Design review of an antibody Fv against a Chloroflexota GxxExxY protein

The starting design is an antibody Fv modelled against helices, strands and connecting loops of a GxxExxY protein from Chloroflexota. All structures and outcomes here are computed rather than measured, so real binding may differ.

Target sequence: MTNPLKKVYLPVDYEVEKIGKIVLDAAYKVHTALGPGLLESAYQTAVKHVIEKGGTLAETEVKLPIMFDGLKIESAFRLDMLVAKCVIVEFKAVETMHLIYETQMITYLRLSGLRLGYLINFNVRHLKDGIQRIVV

Starting design: VH: EVQLVQSGAEVKKPGSSVKVSCKASGGTFISSAYSWVRQAPGQGLEWMGVIEPLLDKTDYAQKFQGRVTITADESTSTAYMELSSLRSEDTAVYYCARAKGIFVTGPILYWGQGTLVTVSS VL: NFMLTQPHSVSESPGKTVTISCTRSSGSKFFGGIQWYQQRPGSAPTTVIYRNTQRLSGVPDRFSGSIDSSSNSASLTISGLKTEDEADYYCQSVNFSTFEWVFGGGTKLTVL

The predicted pose of the binder on its target:
């Protein structure tokens, strides 16, 4: 049943938005300091350092299983970074962003039950051009 | 329909341990986090800890660290809470609660019926 | 490391509207993510509101939640009060620094 009033978007929780801001601030700090052209892993490591120095948990390479028809598939996907157990961050250092990356993030958010993710390409001149906010 | 059914009431002596079960039905067991919360007579709600079964991770409230063990059994869709070195102050109703999503940061949507544990000499 | 403070009790007549507050102590970085639970005497808690404003399926729309981040407060509002609304109400949030749950002390609602 479609209701025109349901066009009003449900906002992401305020505390989750605050975590998102911590992520973005760290990403800007790292990009300003290191610039483009490094390996994806360098940005991931540096952003983790900045976030955790500020007192927020940042887990990397988080392996998540899925359940399919009663079967547990142990290594179904891996998050580049999970911040405060509520925001997914995926790091790229590529010339051109592929459309599949957004689809992958949407899948990650739906399977994990999380609402907010950032897909960040560091191989850009201005980081704002490499940031994609994804909400499900 | 999501349901959480807990084991029955128990009477324990000081110094012993109790293990309370929480069987989940509806939805996929490991796709939720499960918390344990207790309520002493006439008192409010007190969080004890959580298990994230998909990730096989637990966290415990500082007050209970060292005395509480929370586990999960995927094959029976059951979460467990064990509290050791029982004292009379541990007399309470113990609840399990099921979160939306696989992480402790998800909101609690469903509660078990509660298990009364009485600790008396 | 914060506390959630609720009034000890509130009362109101059937058909009227009551608001129960939930105020966080210091800890200014992360306010929100407030749940509301109803606990009738002798019963387990049930979830009424989650994520500040969202009603759990089956909860009447006369229950609503709101948040005021500028004052670090949340409110549960019950309009058209009914005698079956007489219960204890708890707010709750997660500490996103420690991942511990924090419950308010509870508010006893009396419907006279």

Binder residues carry H: for the heavy chain or L: for the light chain, and target residues have no prefix. Numbering is sequential along each chain.

CDR-H1 and CDR-H2 lie against Leu64, Pro65 and Met67, while CDR-H3 reaches Leu82, Ser112 and Leu114. H:Glu52 and H:Asp59 form salt bridges with Lys85. The light chain covers the stretch from Leu10 to Ile22, and its CDR-L3 also meets Leu57 and the loop around Lys85.

Variant 1. L:Phe99→Met underperforms the starting design in silico. In CDR-L3, the phenylalanine rests against Leu57, Ala84 and Lys85, whereas the methionine variant has no reliably predicted pose. Methionine is also hydrophobic, so the ring's particular shape probably matters. Phenylalanine stays.

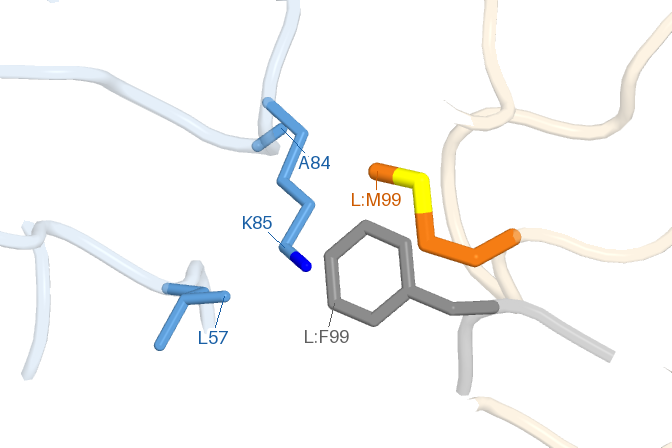
L:Phe99→Met, with the old side chain in gray, the new one in orange, and target residues Leu57, Ala84 and Lys85 in blue. Throughout, dashed lines are the polar contacts of just the one model drawn; some don't hold up in repeat predictions, and the text doesn't count them.

Variant 2. With H:Ile30→Ser, predicted binding is stronger than for the starting design. This CDR-H1 isoleucine lies against Met67 and Lys72, while serine only grazes Met67. Elsewhere, L:Ser69 loses its packing with Tyr14. The contacts do not explain the gain, though a small polar residue may be easier to accommodate beside a lysine. This becomes the best design so far.

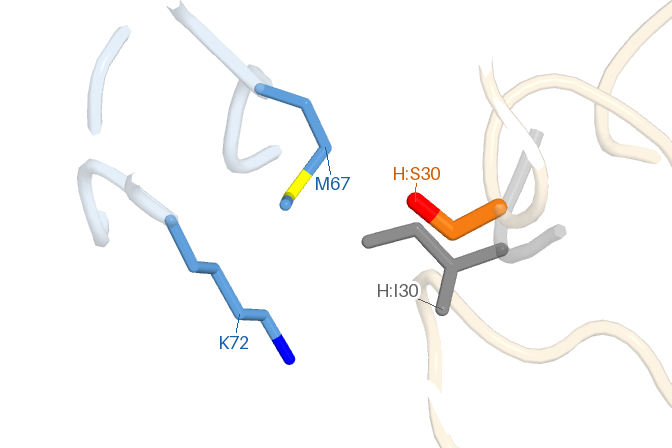
H:Ile30→Ser beside target residues Met67 and Lys72.

Variant 3. L:Phe31→Ser leaves predicted binding about level with the best design so far. The CDR-L1 phenylalanine packs against Tyr14 and shares a backbone hydrogen bond with it, whereas serine just brushes Glu15. New packing of H:Leu54 with Met67 and of L:Ser69 with Tyr14 may offset that loss. The edit is not adopted here.

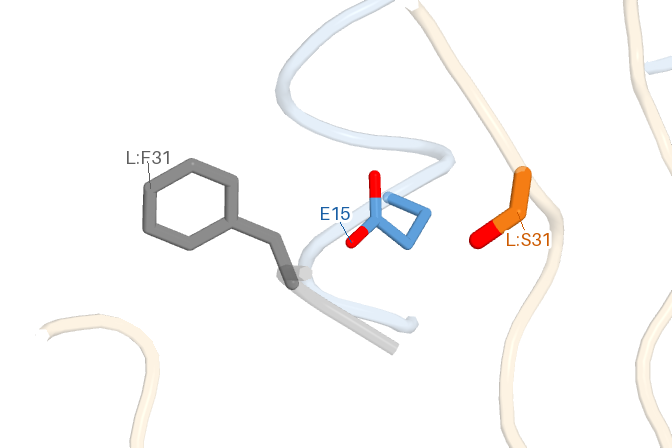
L:Phe31→Ser near target Glu15, with the old binder laid onto the new pose.

Variant 4. The predicted effect of L:Gly32→Met is negative. The glycine, also in CDR-L1, sits at the fringe of Tyr14 and Glu15, and methionine extends to Val16. Added hydrophobic contact does not pay here, perhaps because the loop depends on glycine's small size or backbone freedom. Glycine is retained.

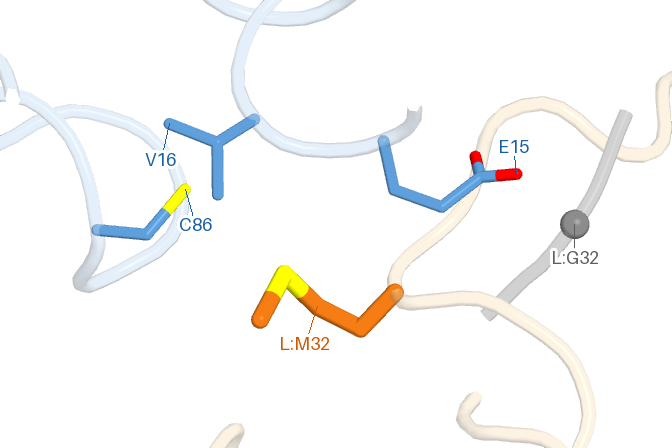
L:Gly32→Met with target Glu15, Val16 and Cys86, the old binder superposed on the new pose.

Variant 5. L:Asn52→Asp outperforms the best design so far in silico. In CDR-L2, asparagine hardly reaches Asp13, but aspartate settles against it and hydrogen-bonds to the Tyr14 backbone. Packing also appears between H:Leu54 and Met67, H:Phe103 and Leu64, and L:Ser69 and Tyr14. The salt bridges from H:Glu52 and H:Asp59 to Lys85, and from H:Lys57 to Glu59, disappear. A carboxylate is a good acceptor for a backbone amide, and that bond and the added packing plausibly outweigh the lost ion pairs. The edit is carried forward with H:Ile30→Ser.

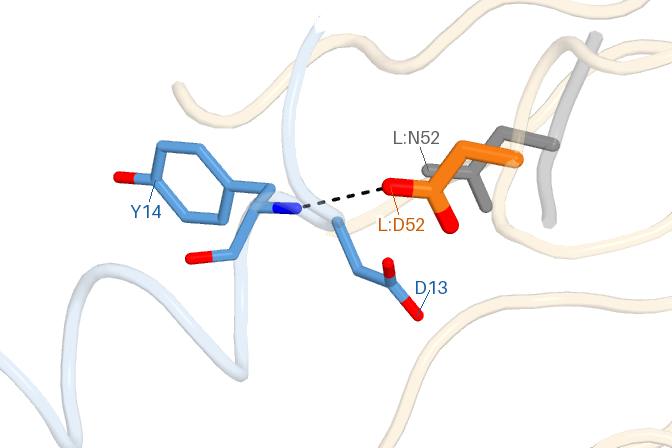
L:Asn52→Asp next to target Asp13 and Tyr14.

Variant 6. H:Glu52→Trp makes predicted binding much weaker. In the best design so far, this CDR-H2 glutamate has only marginal contact with Lys85. With tryptophan, the complex cannot be placed with confidence. Since the salt bridge is already absent, the bulk of the indole is a likelier cause than a lost ion pair. The edit is dropped.

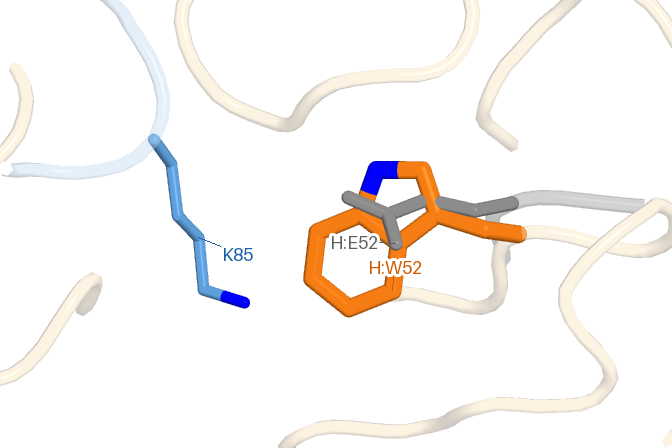
H:Glu52→Trp and the target's Lys85.

Variant 7. L:Phe31→Ser, now in the design carrying L:Asp52, has a positive predicted effect. Both side chains merely skim Glu15, so this time the phenylalanine has no hold on Tyr14 to give up, which may be why the outcome differs from variant 3. The gain itself is not evident from the contacts: L:Asp52 comes close to the like charge of Asp13, and L:Gln54 leaves Leu10. The edit joins the best design so far.

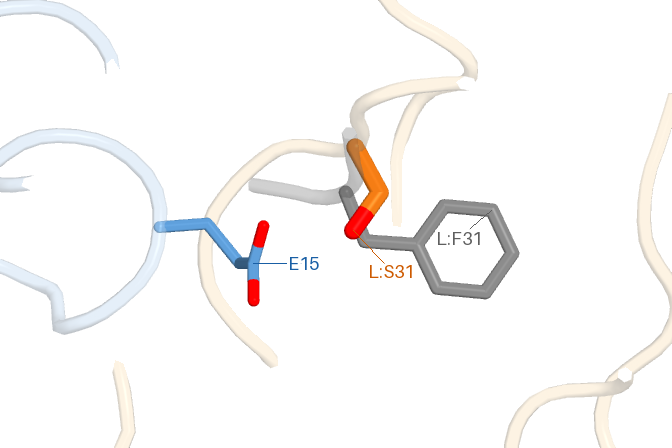
L:Phe31→Ser shown with target Glu15.

Variant 8. H:Phe103→Glu underperforms by a wide margin in silico. This CDR-H3 ring nestles among Leu64, Leu82 and Leu114, and the glutamate variant yields no dependable pose. A charge among leucines would shed water without finding a partner, which likely accounts for the loss. Phenylalanine is kept.

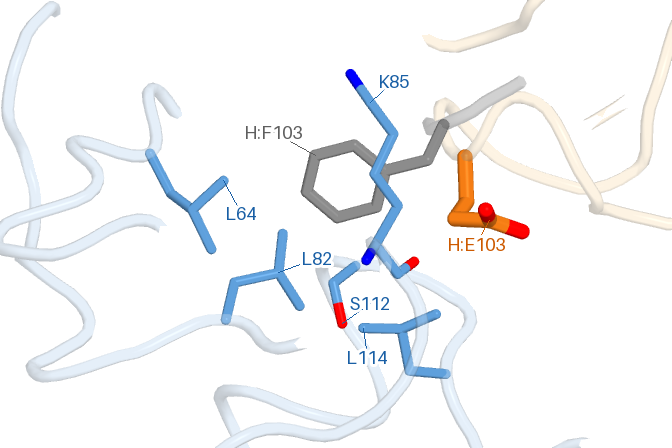
H:Phe103→Glu among target Leu64, Leu82, Lys85, Ser112 and Leu114.

Variant 9. For H:Leu54→Tyr, predicted binding is far weaker. The CDR-H2 leucine contacts Pro65 and Met67, and its backbone hydrogen-bonds to Lys72. Tyrosine lies against Leu64, Pro65 and Lys72 and bonds to the Leu64 backbone, but gives up Met67 and the Lys72 hydrogen bond. Framework H:Glu74 also leaves Met67 and H:Phe103 leaves Leu64, although L:Gln54 regains Leu10. The larger ring seems to make its contacts at its neighbours' expense, and leucine remains.

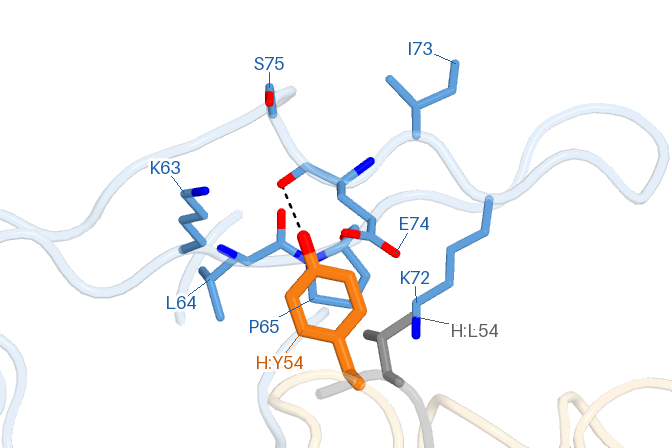
H:Leu54→Tyr with target residues including Leu64, Pro65 and Lys72.

Variant 10. The predicted effect of H:Thr105→Gln is strongly negative. Either residue at this CDR-H3 position leans on Lys85 and hydrogen-bonds to its backbone, so local contacts do not explain the drop. Farther away, L:Ile67 loses Tyr14 and L:Phe96 loses Ala84, while L:Gln54 picks up Leu10 and L:Arg24 moves away from the like charge of Lys18. The longer side chain may shift how the light chain sits. Threonine stays.

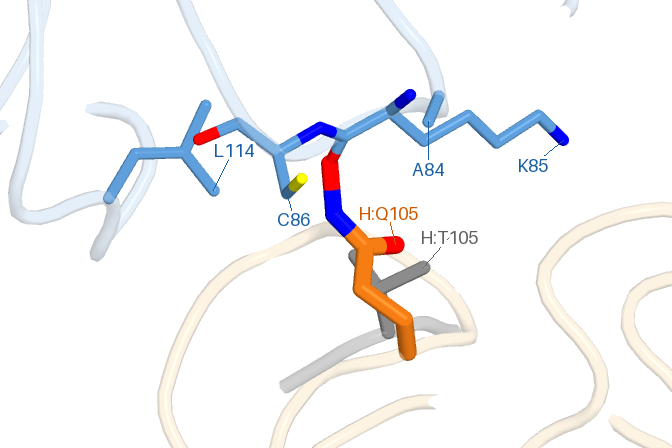
H:Thr105→Gln beside target Ala84, Lys85, Cys86 and Leu114.

Variant 11. L:Gly33→Pro underperforms the best design so far in silico. This CDR-L1 glycine scarcely meets Asp13, while proline presses against Asp13 and Glu15. In exchange, L:Asp52 loses its packing with Asp13, L:Ser69 its hydrogen bond to Tyr14, and H:Phe103 its contact with Leu64. Proline's constrained backbone may spoil the surrounding fit. The edit is set aside.

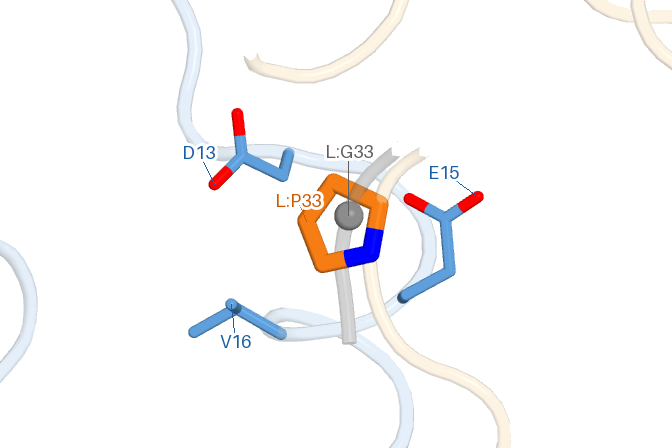
L:Gly33→Pro near target Asp13, Glu15 and Val16.

Variant 12. With L:Phe99→Val, predicted binding is much weaker. Valine keeps Leu57 but falls short of Ala84 and Lys85. Salt bridges form from H:Glu52 to Lys85 and from L:Arg51 to Asp13, and H:Phe103 reaches Lys85. However, L:Arg24 loses its salt bridge with Glu15, L:Phe30 leaves Ile22, and L:Arg51 no longer bonds to the Gly113 backbone. The new ion pairs apparently cannot replace a ring that spans this patch, and the edit is not kept.

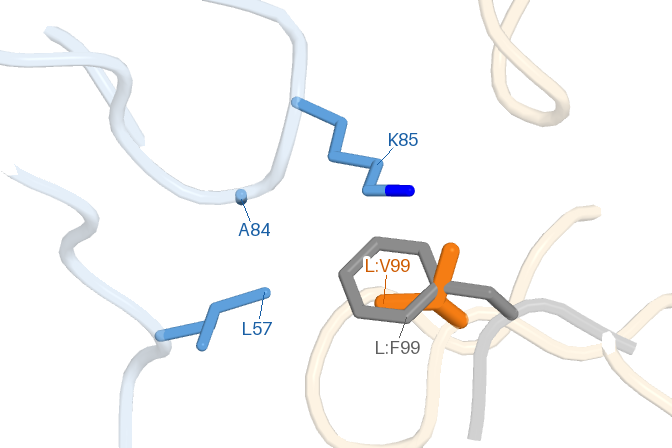
L:Phe99→Val with target Leu57, Ala84 and Lys85.

Variant 13. L:Phe99→Trp underperforms heavily in silico. Where phenylalanine covers Leu57, Ala84 and Lys85, tryptophan leaves the pose too uncertain to read contacts from. Taken with methionine and valine, this suggests that hydrophobic or aromatic character is not enough without phenylalanine's size and shape. The best design so far is unchanged.

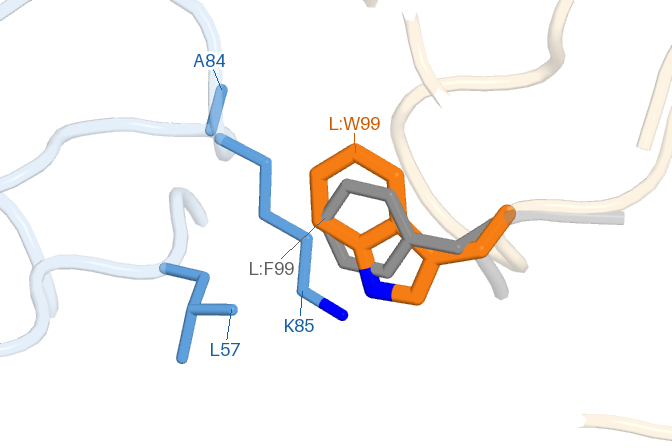
L:Phe99→Trp alongside target Leu57, Ala84 and Lys85.

Variant 14. H:Gly101→Leu has a large negative predicted effect. The glycine makes glancing contact with Ser112 and Gly113, and no trustworthy pose emerges with leucine. A branched side chain may crowd this part of the target or bend CDR-H3 out of shape. Glycine stays.

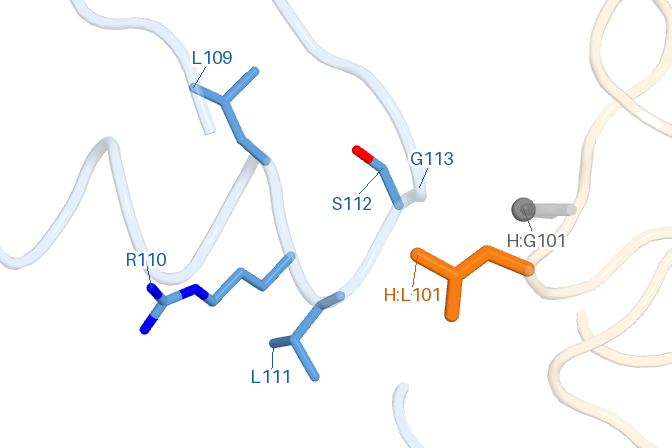
H:Gly101→Leu laid onto the earlier design's pose, with target residues Leu109 through Gly113.

The best design overall is variant 7, which carries H:Ile30→Ser/L:Phe31→Ser/L:Asn52→Asp. Its predicted binding is far stronger than that of the start, and its interface is modelled with confidence.

Final design: VH: EVQLVQSGAEVKKPGSSVKVSCKASGGTFSSSAYSWVRQAPGQGLEWMGVIEPLLDKTDYAQKFQGRVTITADESTSTAYMELSSLRSEDTAVYYCARAKGIFVTGPILYWGQGTLVTVSS VL: NFMLTQPHSVSESPGKTVTISCTRSSGSKFSGGIQWYQQRPGSAPTTVIYRDTQRLSGVPDRFSGSIDSSSNSASLTISGLKTEDEADYYCQSVNFSTFEWVFGGGTKLTVL

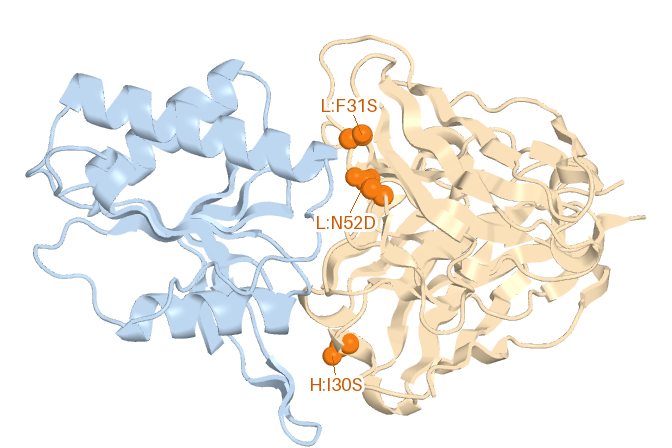
The whole final complex, with the target in pale blue, the binder in pale orange, and side chains that differ from the start as orange spheres.

For this target, the predictions favor closely fitted hydrophobic side chains: H:Phe103 among Leu64, Leu82 and Leu114, L:Phe99 across Leu57, Ala84 and Lys85, and H:Leu54 on Pro65 and Met67. They also favor short polar residues that bond to the target's backbone, namely H:Thr105 at Lys85 and L:Asp52 at Tyr14. Small side chains are preferred at the lightly engaged H:Ser30 and, with L:Asp52 present, L:Ser31. The predictions argue against charge in the leucine patch, bulky rings in place of H:Glu52 or H:Leu54, and larger or stiffer replacements for H:Gly101, L:Gly32 and L:Gly33. Salt bridges to Lys85 appear dispensable and not worth the loss of fitted packing.